# Side-chain swaps in a minibinder against RspD

The target is the type III secretion protein RspD from Pseudomonas.

Target sequence: MLHLVQASPPQRDRMLTLIGSVCQPVRDHLLEEDEYLWCQRLAKALPADSRVLNTDDPLQYLRAWVEPAVWQRLRLGFANKRVVDLERYSNLPDRHGRLDTLWRAVIWRATAITNDHAWP

Starting binder sequence: STPAEAAELAAAEEQVRKIKKFLTHNLKELVAKVKKSPKKIKKLKRLKKKYFKLIDEALANGASQNEIFGYNMDLLFSMDDVV

Predicted starting complex, target first:
Amino acid sequence: MLHLVQASPPQRDRMLTLIGSVCQPVRDHLLEEDEYLWCQRLAKALPADSRVLNTDDPLQYLRAWVEPAVWQRLRLGFANKRVVDLERYSNLPDRHGRLDTLWRAVIWRATAITNDHAWP
Amino acid sequence: STPAEAAELAAAEEQVRKIKKFLTHNLKELVAKVKKSPKKIKKLKRLKKKYFKLIDEALANGASQNEIFGYNMDLLFSMDDVV
């Protein structure tokens, strides 16, 4: 949680791309092949109910994961129109804590790569 | 122990609690999926026992939260490979 709050905008965008790819089929090549394959492997391994909660904007997964007070801070780092549009919808339910494991897996994947100083 | 060290241990213990809750729920769903195969059920339960022990030992030995989460990912993928 603290790592995401203090992540740079490029780090956040990368994590949002990863979680979007895990939760929804990726039709374009926004990710390197090994990252895409990892997302597919994780999506296959997750229980089916975590895959039925689709959204048009992966930022909904962040909003649903963090506490409301944390969201009030994080929302300031995104375009106002995007946030207003996103907040028109009810928060995504997370009945079994699957979203926490999903986010931790994405963060874990992203930080494992940065251990080799791969991040710009 | 210092307050910072106590807070770090508490966070690691909470992480392990959340990991075990998630993996236990996932195991229930996989068992239901393969309920006509006693061999697969037995293998899934053995995998859970093995990796929960590794996670507990890692926590006791002061492994990083990142290293502990690696065991979570290994178990998750290993269970899926059985199914």

All structures and binding outcomes here are computed predictions, not assay results.

## 1. Position 77

The first step swaps F to V at position 77, in binder helix 3, and predicted affinity decreases sharply. F77 lies against target R41, L42 and A45, whereas the variant cannot be placed reliably. Valine may be too short to cover this patch. The starting design remains the reference, the best design so far.

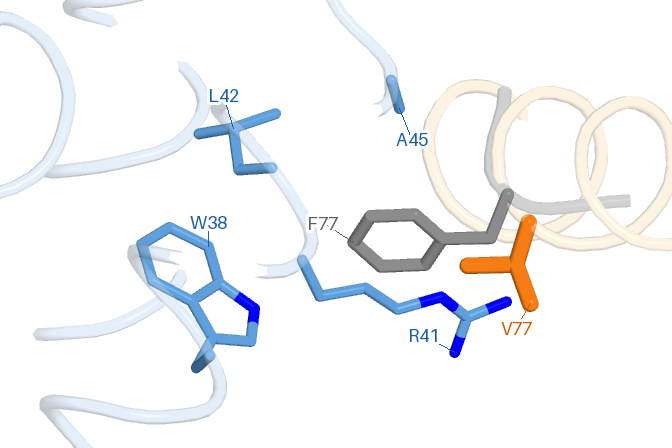
F to V at position 77, overlaid on the earlier pose, with the old side chain gray, the new one orange and target W38, R41, L42 and A45 blue. Only one of the repeated predictions is pictured each time, with dashes for its possible hydrogen bonds; only those that persist from model to model count as bonds in the text.

## 2. Positions 15 and 29

Helix 1 receives Q to Y at position 15 and E to H at position 29. The pair is predicted to bind better and becomes the reference. Y15 rests against target R104, which Q15 only grazed, while H29 stays on target P47 without placing a negative charge near target D49. The pose shifts, and binder Q65 and N72 gain hydrogen bonds to target R104 and T101, respectively. Added packing and reduced repulsion may both contribute.

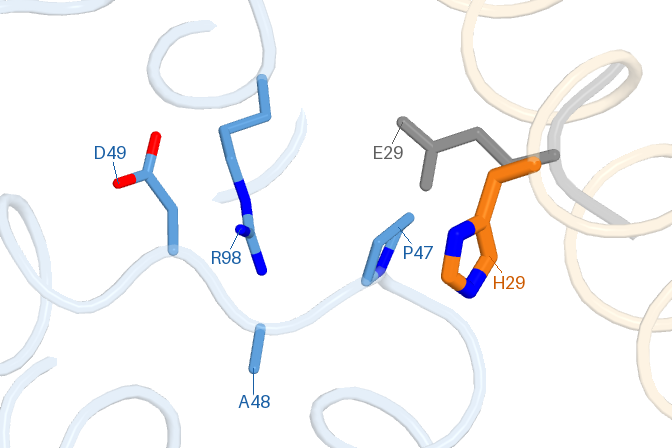
E to H at position 29, with target P47, A48, D49 and R98.

## 3. Positions 25, 65 and 81

This step combines H to Y at position 25, Q to D at position 65 and D to E at position 81, and ranks far lower. In helix 1, Y25 touches target P47 and H96 but lacks histidine's hydrogen bond to H96. In helix 3, D65 turns a hydrogen bond with target R104 into a salt bridge, while E81 loses the bridge to target R41. The losses plausibly outweigh the new pairing.

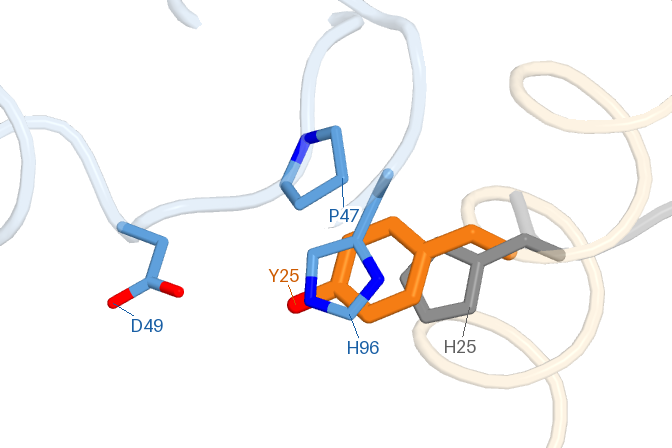
H to Y at position 25, beside target P47, D49 and H96.

## 4. Positions 66 and 80

Swapping N to D at position 66 and D to M at position 80, both in helix 3, is predicted to be severely damaging. N66 only brushes the target, but D80 sits against target K44 and A45 and forms a salt bridge with K44. Methionine cannot supply that charge, a possible cause, although the variant yields no dependable structure.

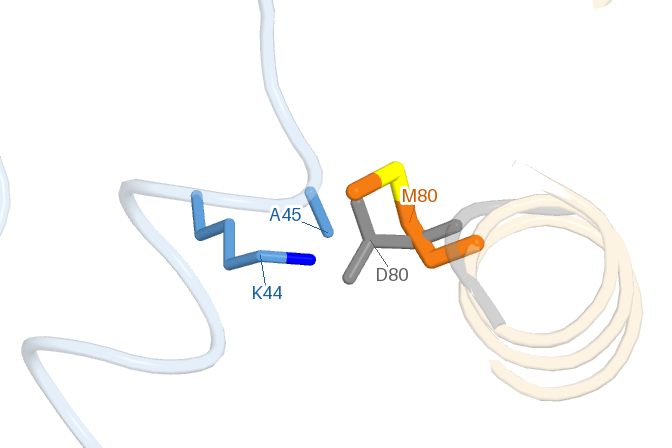
D to M at position 80, overlaid on the earlier pose, with target K44 and A45.

## 5. Positions 22 and 81

With F to E at position 22 and D to G at position 81, the binder is predicted to bind much worse. In helix 1, F22 nestles among target L46, G97, R98 and T101; in the shifted pose, E22 offers only a hydrogen bond to T101. G81 gives up the salt bridge to target R41. A new bridge from binder K18 to target D100 apparently cannot compensate.

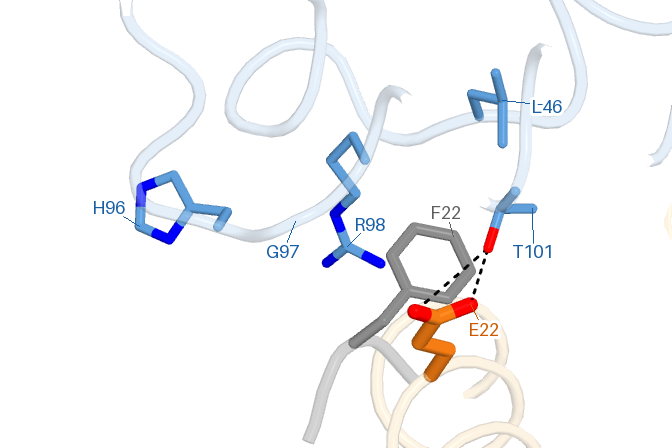
F to E at position 22, among target L46, H96, G97, R98 and T101.

## 6. Positions 15, 29 and 77

The swaps are Y to D at position 15, H to L at position 29 and F to Q at position 77. Predicted affinity decreases greatly. The binder docks differently: position 15 moves from target R104 to P47, position 29 moves from target P47 to I113, and Q77 finds no lasting partner. Removing the aromatic rings may unseat the earlier arrangement.

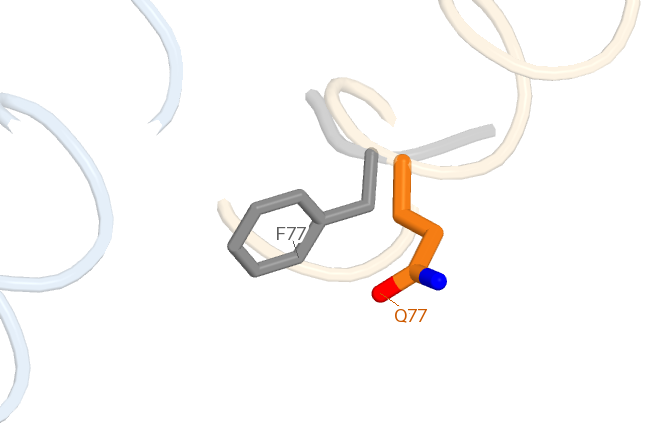
F to Q at position 77, with the old binder overlaid on the new pose and no target residue near enough to draw.

## 7. Positions 73 and 76

Together, M to F at position 73 and L to F at position 76 are predicted to diminish binding strongly. In the reference's helix 3, M73 meets target A105, and L76 meets target A45 and L46. Rigid rings may crowd these sites, but no trustworthy pose emerges to confirm it.

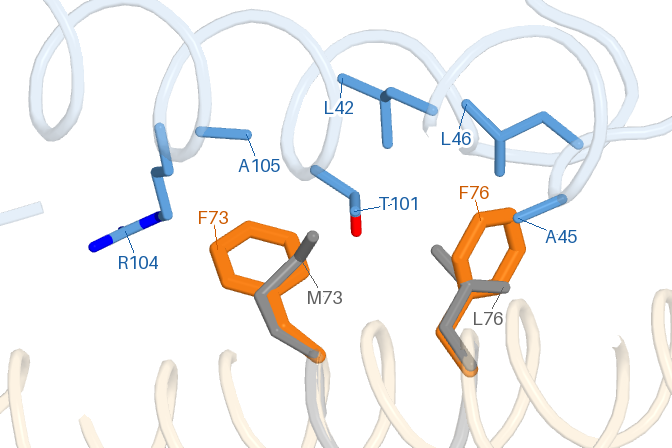
M to F at position 73 and L to F at position 76, overlaid on the earlier pose, near target A45, L46 and A105.

## 8. Position 77

On its own, F to W at position 77 ranks far below the reference. The variant's placement is uncertain, leaving no reliable counterpart to phenylalanine's contacts with target R41, L42 and A45. Since smaller valine also fares poorly, shape seems to matter beyond hydrophobicity in these designs.

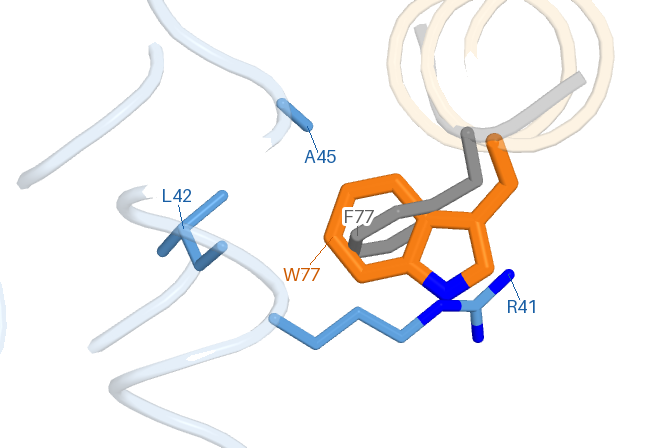
F to W at position 77, overlaid on the earlier pose, with target R41, L42 and A45.

## 9. Positions 69 and 77

A variant carrying F to W at position 69 and F to M at position 77 is predicted to bind far worse. F69, in helix 3, normally covers target T101, R104 and A105. Enlarging it while removing the ring at 77 may disturb both patches, though the modelled complex is too uncertain to tell.

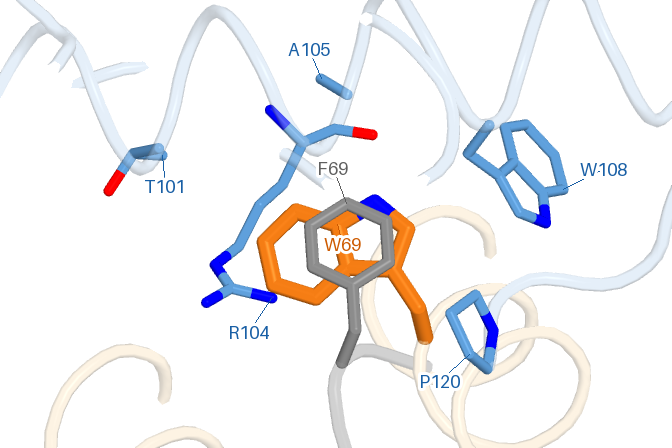
F to W at position 69, with target T101, R104, A105, W108 and P120.

## 10. Position 29

The swap of H to Y at position 29 is predicted to be tolerated, with essentially no change in rank. Both rings lean on target P47, and the hydroxyl adds no evident interaction. The reference keeps H29.

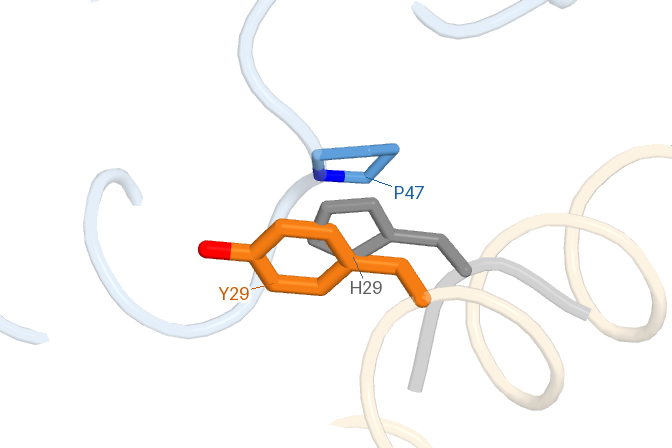
H to Y at position 29, next to target P47.

## 11. Position 26

Changing N to R at position 26, in helix 1, is predicted to boost binding. N26 touches target P47 and hydrogen bonds to the target backbone at A45. R26 does the same and also bonds to the backbone of target K44, probably helped by its reach and its several hydrogen bond donors. Although binder H29 leaves target P47 and binder L76 leaves target A45, this design becomes the reference.

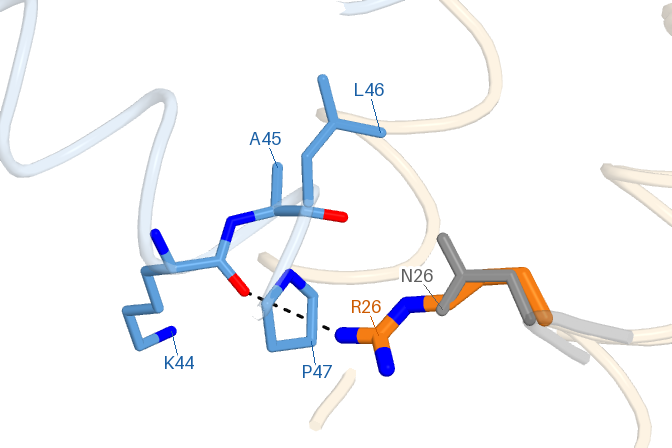
N to R at position 26, alongside target K44, A45, L46 and P47.

## 12. Positions 22 and 81

After F to W at position 22 and D to Y at position 81, predicted affinity decreases steeply. No convincing pose is found. Tryptophan may overfill the site between target L46 and T101, and tyrosine cannot preserve the salt bridge to target R41.

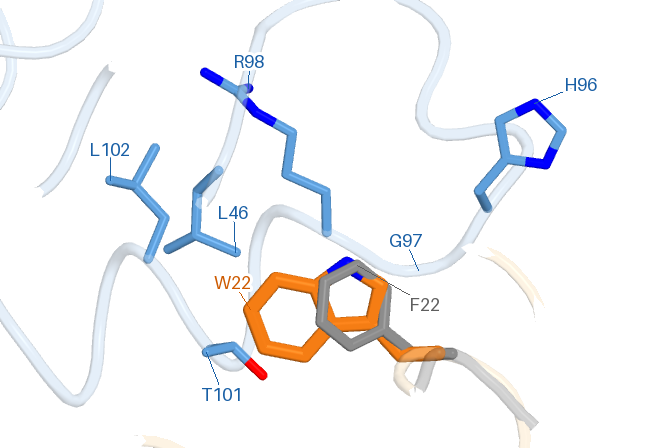
F to W at position 22, overlaid on the earlier pose, among target L46, G97, R98 and T101.

## 13. Positions 77 and 81

Pairing F to V at position 77 with D to W at position 81 is predicted to be highly damaging. In this reference, F77 reaches target W119 and P120 as well as R41, L42 and A45, and D81 pairs with target R41. The variant has no well-defined placement, echoing valine alone in step 1, so the part played by W81 is unknown.

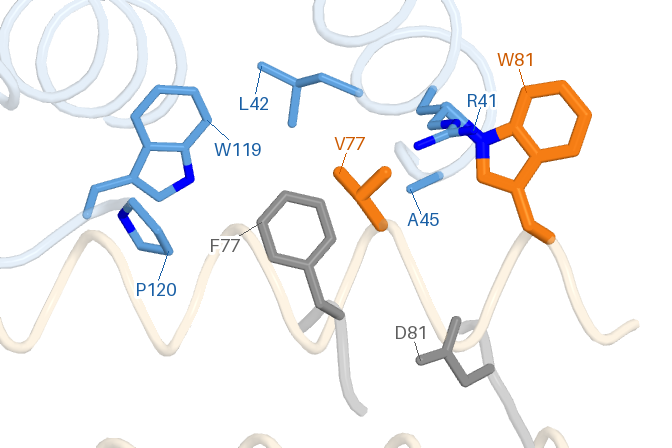
F to V at position 77 and D to W at position 81, with target R41, L42, A45, W119 and P120.

## 14. Position 26

With R to E at position 26, the design ranks much lower. Glutamate cannot donate arginine's hydrogen bonds to the backbone of target K44 and A45; instead, it touches target L46 and forms a salt bridge with target R98. The pose shifts, separating binder Y15 from target R104 and binder H25 from target H96. The backbone bonds thus appear to help position helix 1.

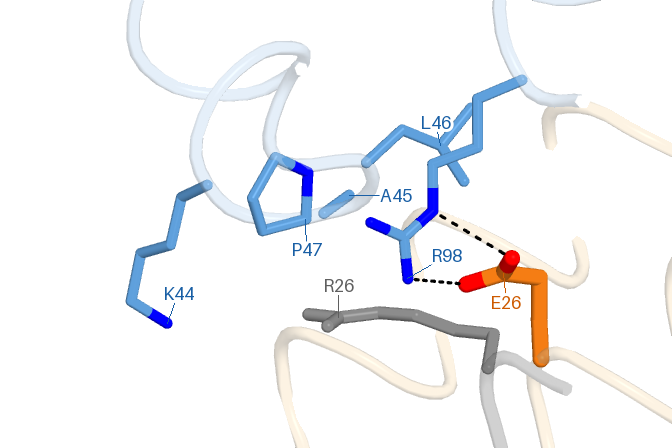
R to E at position 26, with target K44, A45, L46, P47 and R98.

## 15. Positions 22, 69 and 80

This step introduces F to R at position 22, F to L at position 69 and D to E at position 80, and the result is predicted to bind worse. R22 gains a backbone hydrogen bond to target G97 and a salt bridge to target D100, but abandons target L46, R98 and T101. L69 no longer reaches target A105, and E80 loses the bridge to target K44. The new polar contacts seem insufficient to offset these losses.

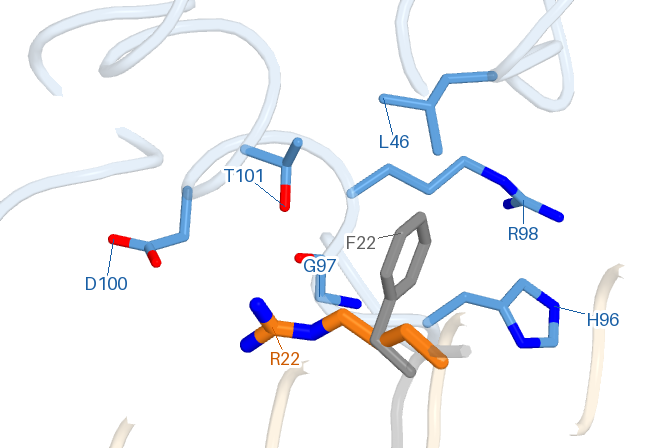
F to R at position 22, among target L46, G97, R98, D100 and T101.

## 16. Positions 18, 29 and 77

The swaps are K to Q at position 18, H to E at position 29 and F to W at position 77. Predicted affinity increases, and all three enter the reference. Neither K18 nor Q18, in helix 1, engages the target steadily. Where H29 had lost contact, E29 touches target P47 and hydrogen bonds to the backbone of target A48. Binder F22 and H25 also gain contact with target P47, and binder R26 with target L46.

W77 retains only target R41 and P120 from phenylalanine's patch. Given step 8, a closer fit of helix 1 to the target loop may offset or accommodate the tryptophan, but no single swap can be credited.

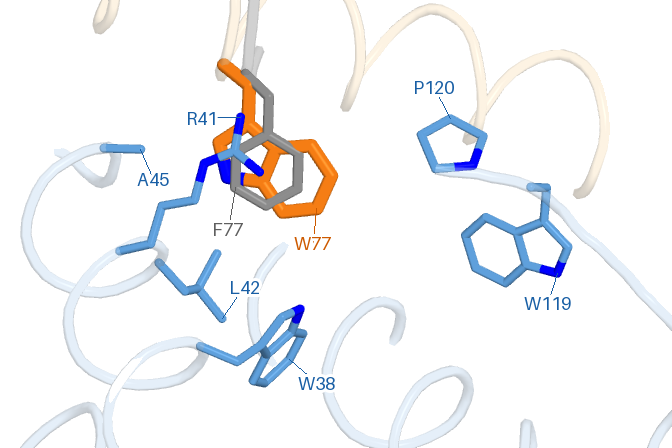
F to W at position 77, with target W38, R41, L42, A45, W119 and P120.

## 17. Position 26

Applied to the new reference, R to E at position 26 is predicted to diminish binding greatly. The hydrogen bonds to the backbone of target K44 and A45 disappear, and the binder adopts another pose, with E26 forming a salt bridge to target R41. As in step 14, a charge pair seems a poor substitute, and R26 stays.

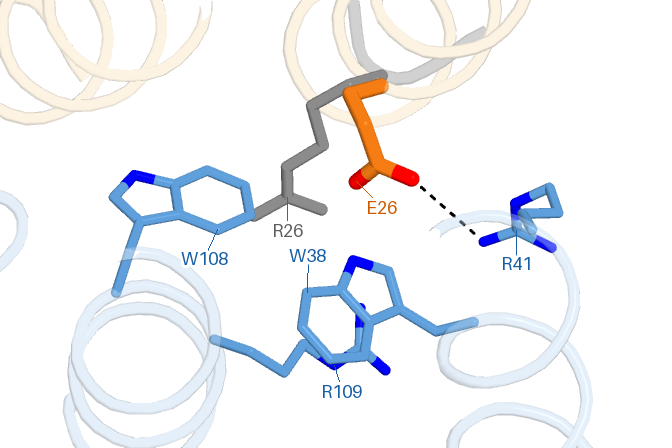
R to E at position 26, with the old binder overlaid on the new pose, near target W38, R41, W108 and R109.

## The best design and what the predictions favor

The design from step 16 is the best overall, ranking far higher than the start with a confidently predicted interface. It carries Y15, Q18, R26 and W77, while position 29 has returned to glutamate.

Final binder sequence: STPAEAAELAAAEEYVRQIKKFLTHRLKELVAKVKKSPKKIKKLKRLKKKYFKLIDEALANGASQNEIFGYNMDLLWSMDDVV

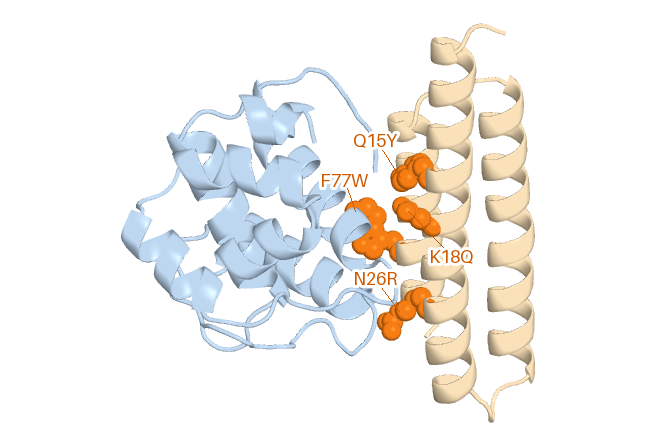
The final complex, with the target pale blue, the binder pale orange and side chains that differ from the start as orange spheres.

On binder helix 1, the predictions favor a long hydrogen bond donor at position 26, where arginine reaches the backbone of target K44 and A45. This is the only gain isolated by a single swap. The best design also sets F22 between target L46 and T101, H25 against target H96 and Y15 against target R104. Position 29 is more permissive, accepting glutamate, histidine or tyrosine in the settings tried.

On helix 3, they favor a nonpolar face of F69, M73 and L76 over target A105 and A45, with an aromatic ring at 77: phenylalanine, or tryptophan alongside the other swaps of step 16. Polar contacts border this face, with binder Q65 and N72 hydrogen bonding to target R104 and T101, and binder D80 pairing with target K44.

The predictions disfavor glutamate at 26 and valine at 77. Combined swaps also argue, less directly, against charge or extra bulk at 22, rings at 73 and 76, and replacing F69, D80 or D81. Overall, they favor preserving close packing and backbone hydrogen bonds over trading them for new salt bridges.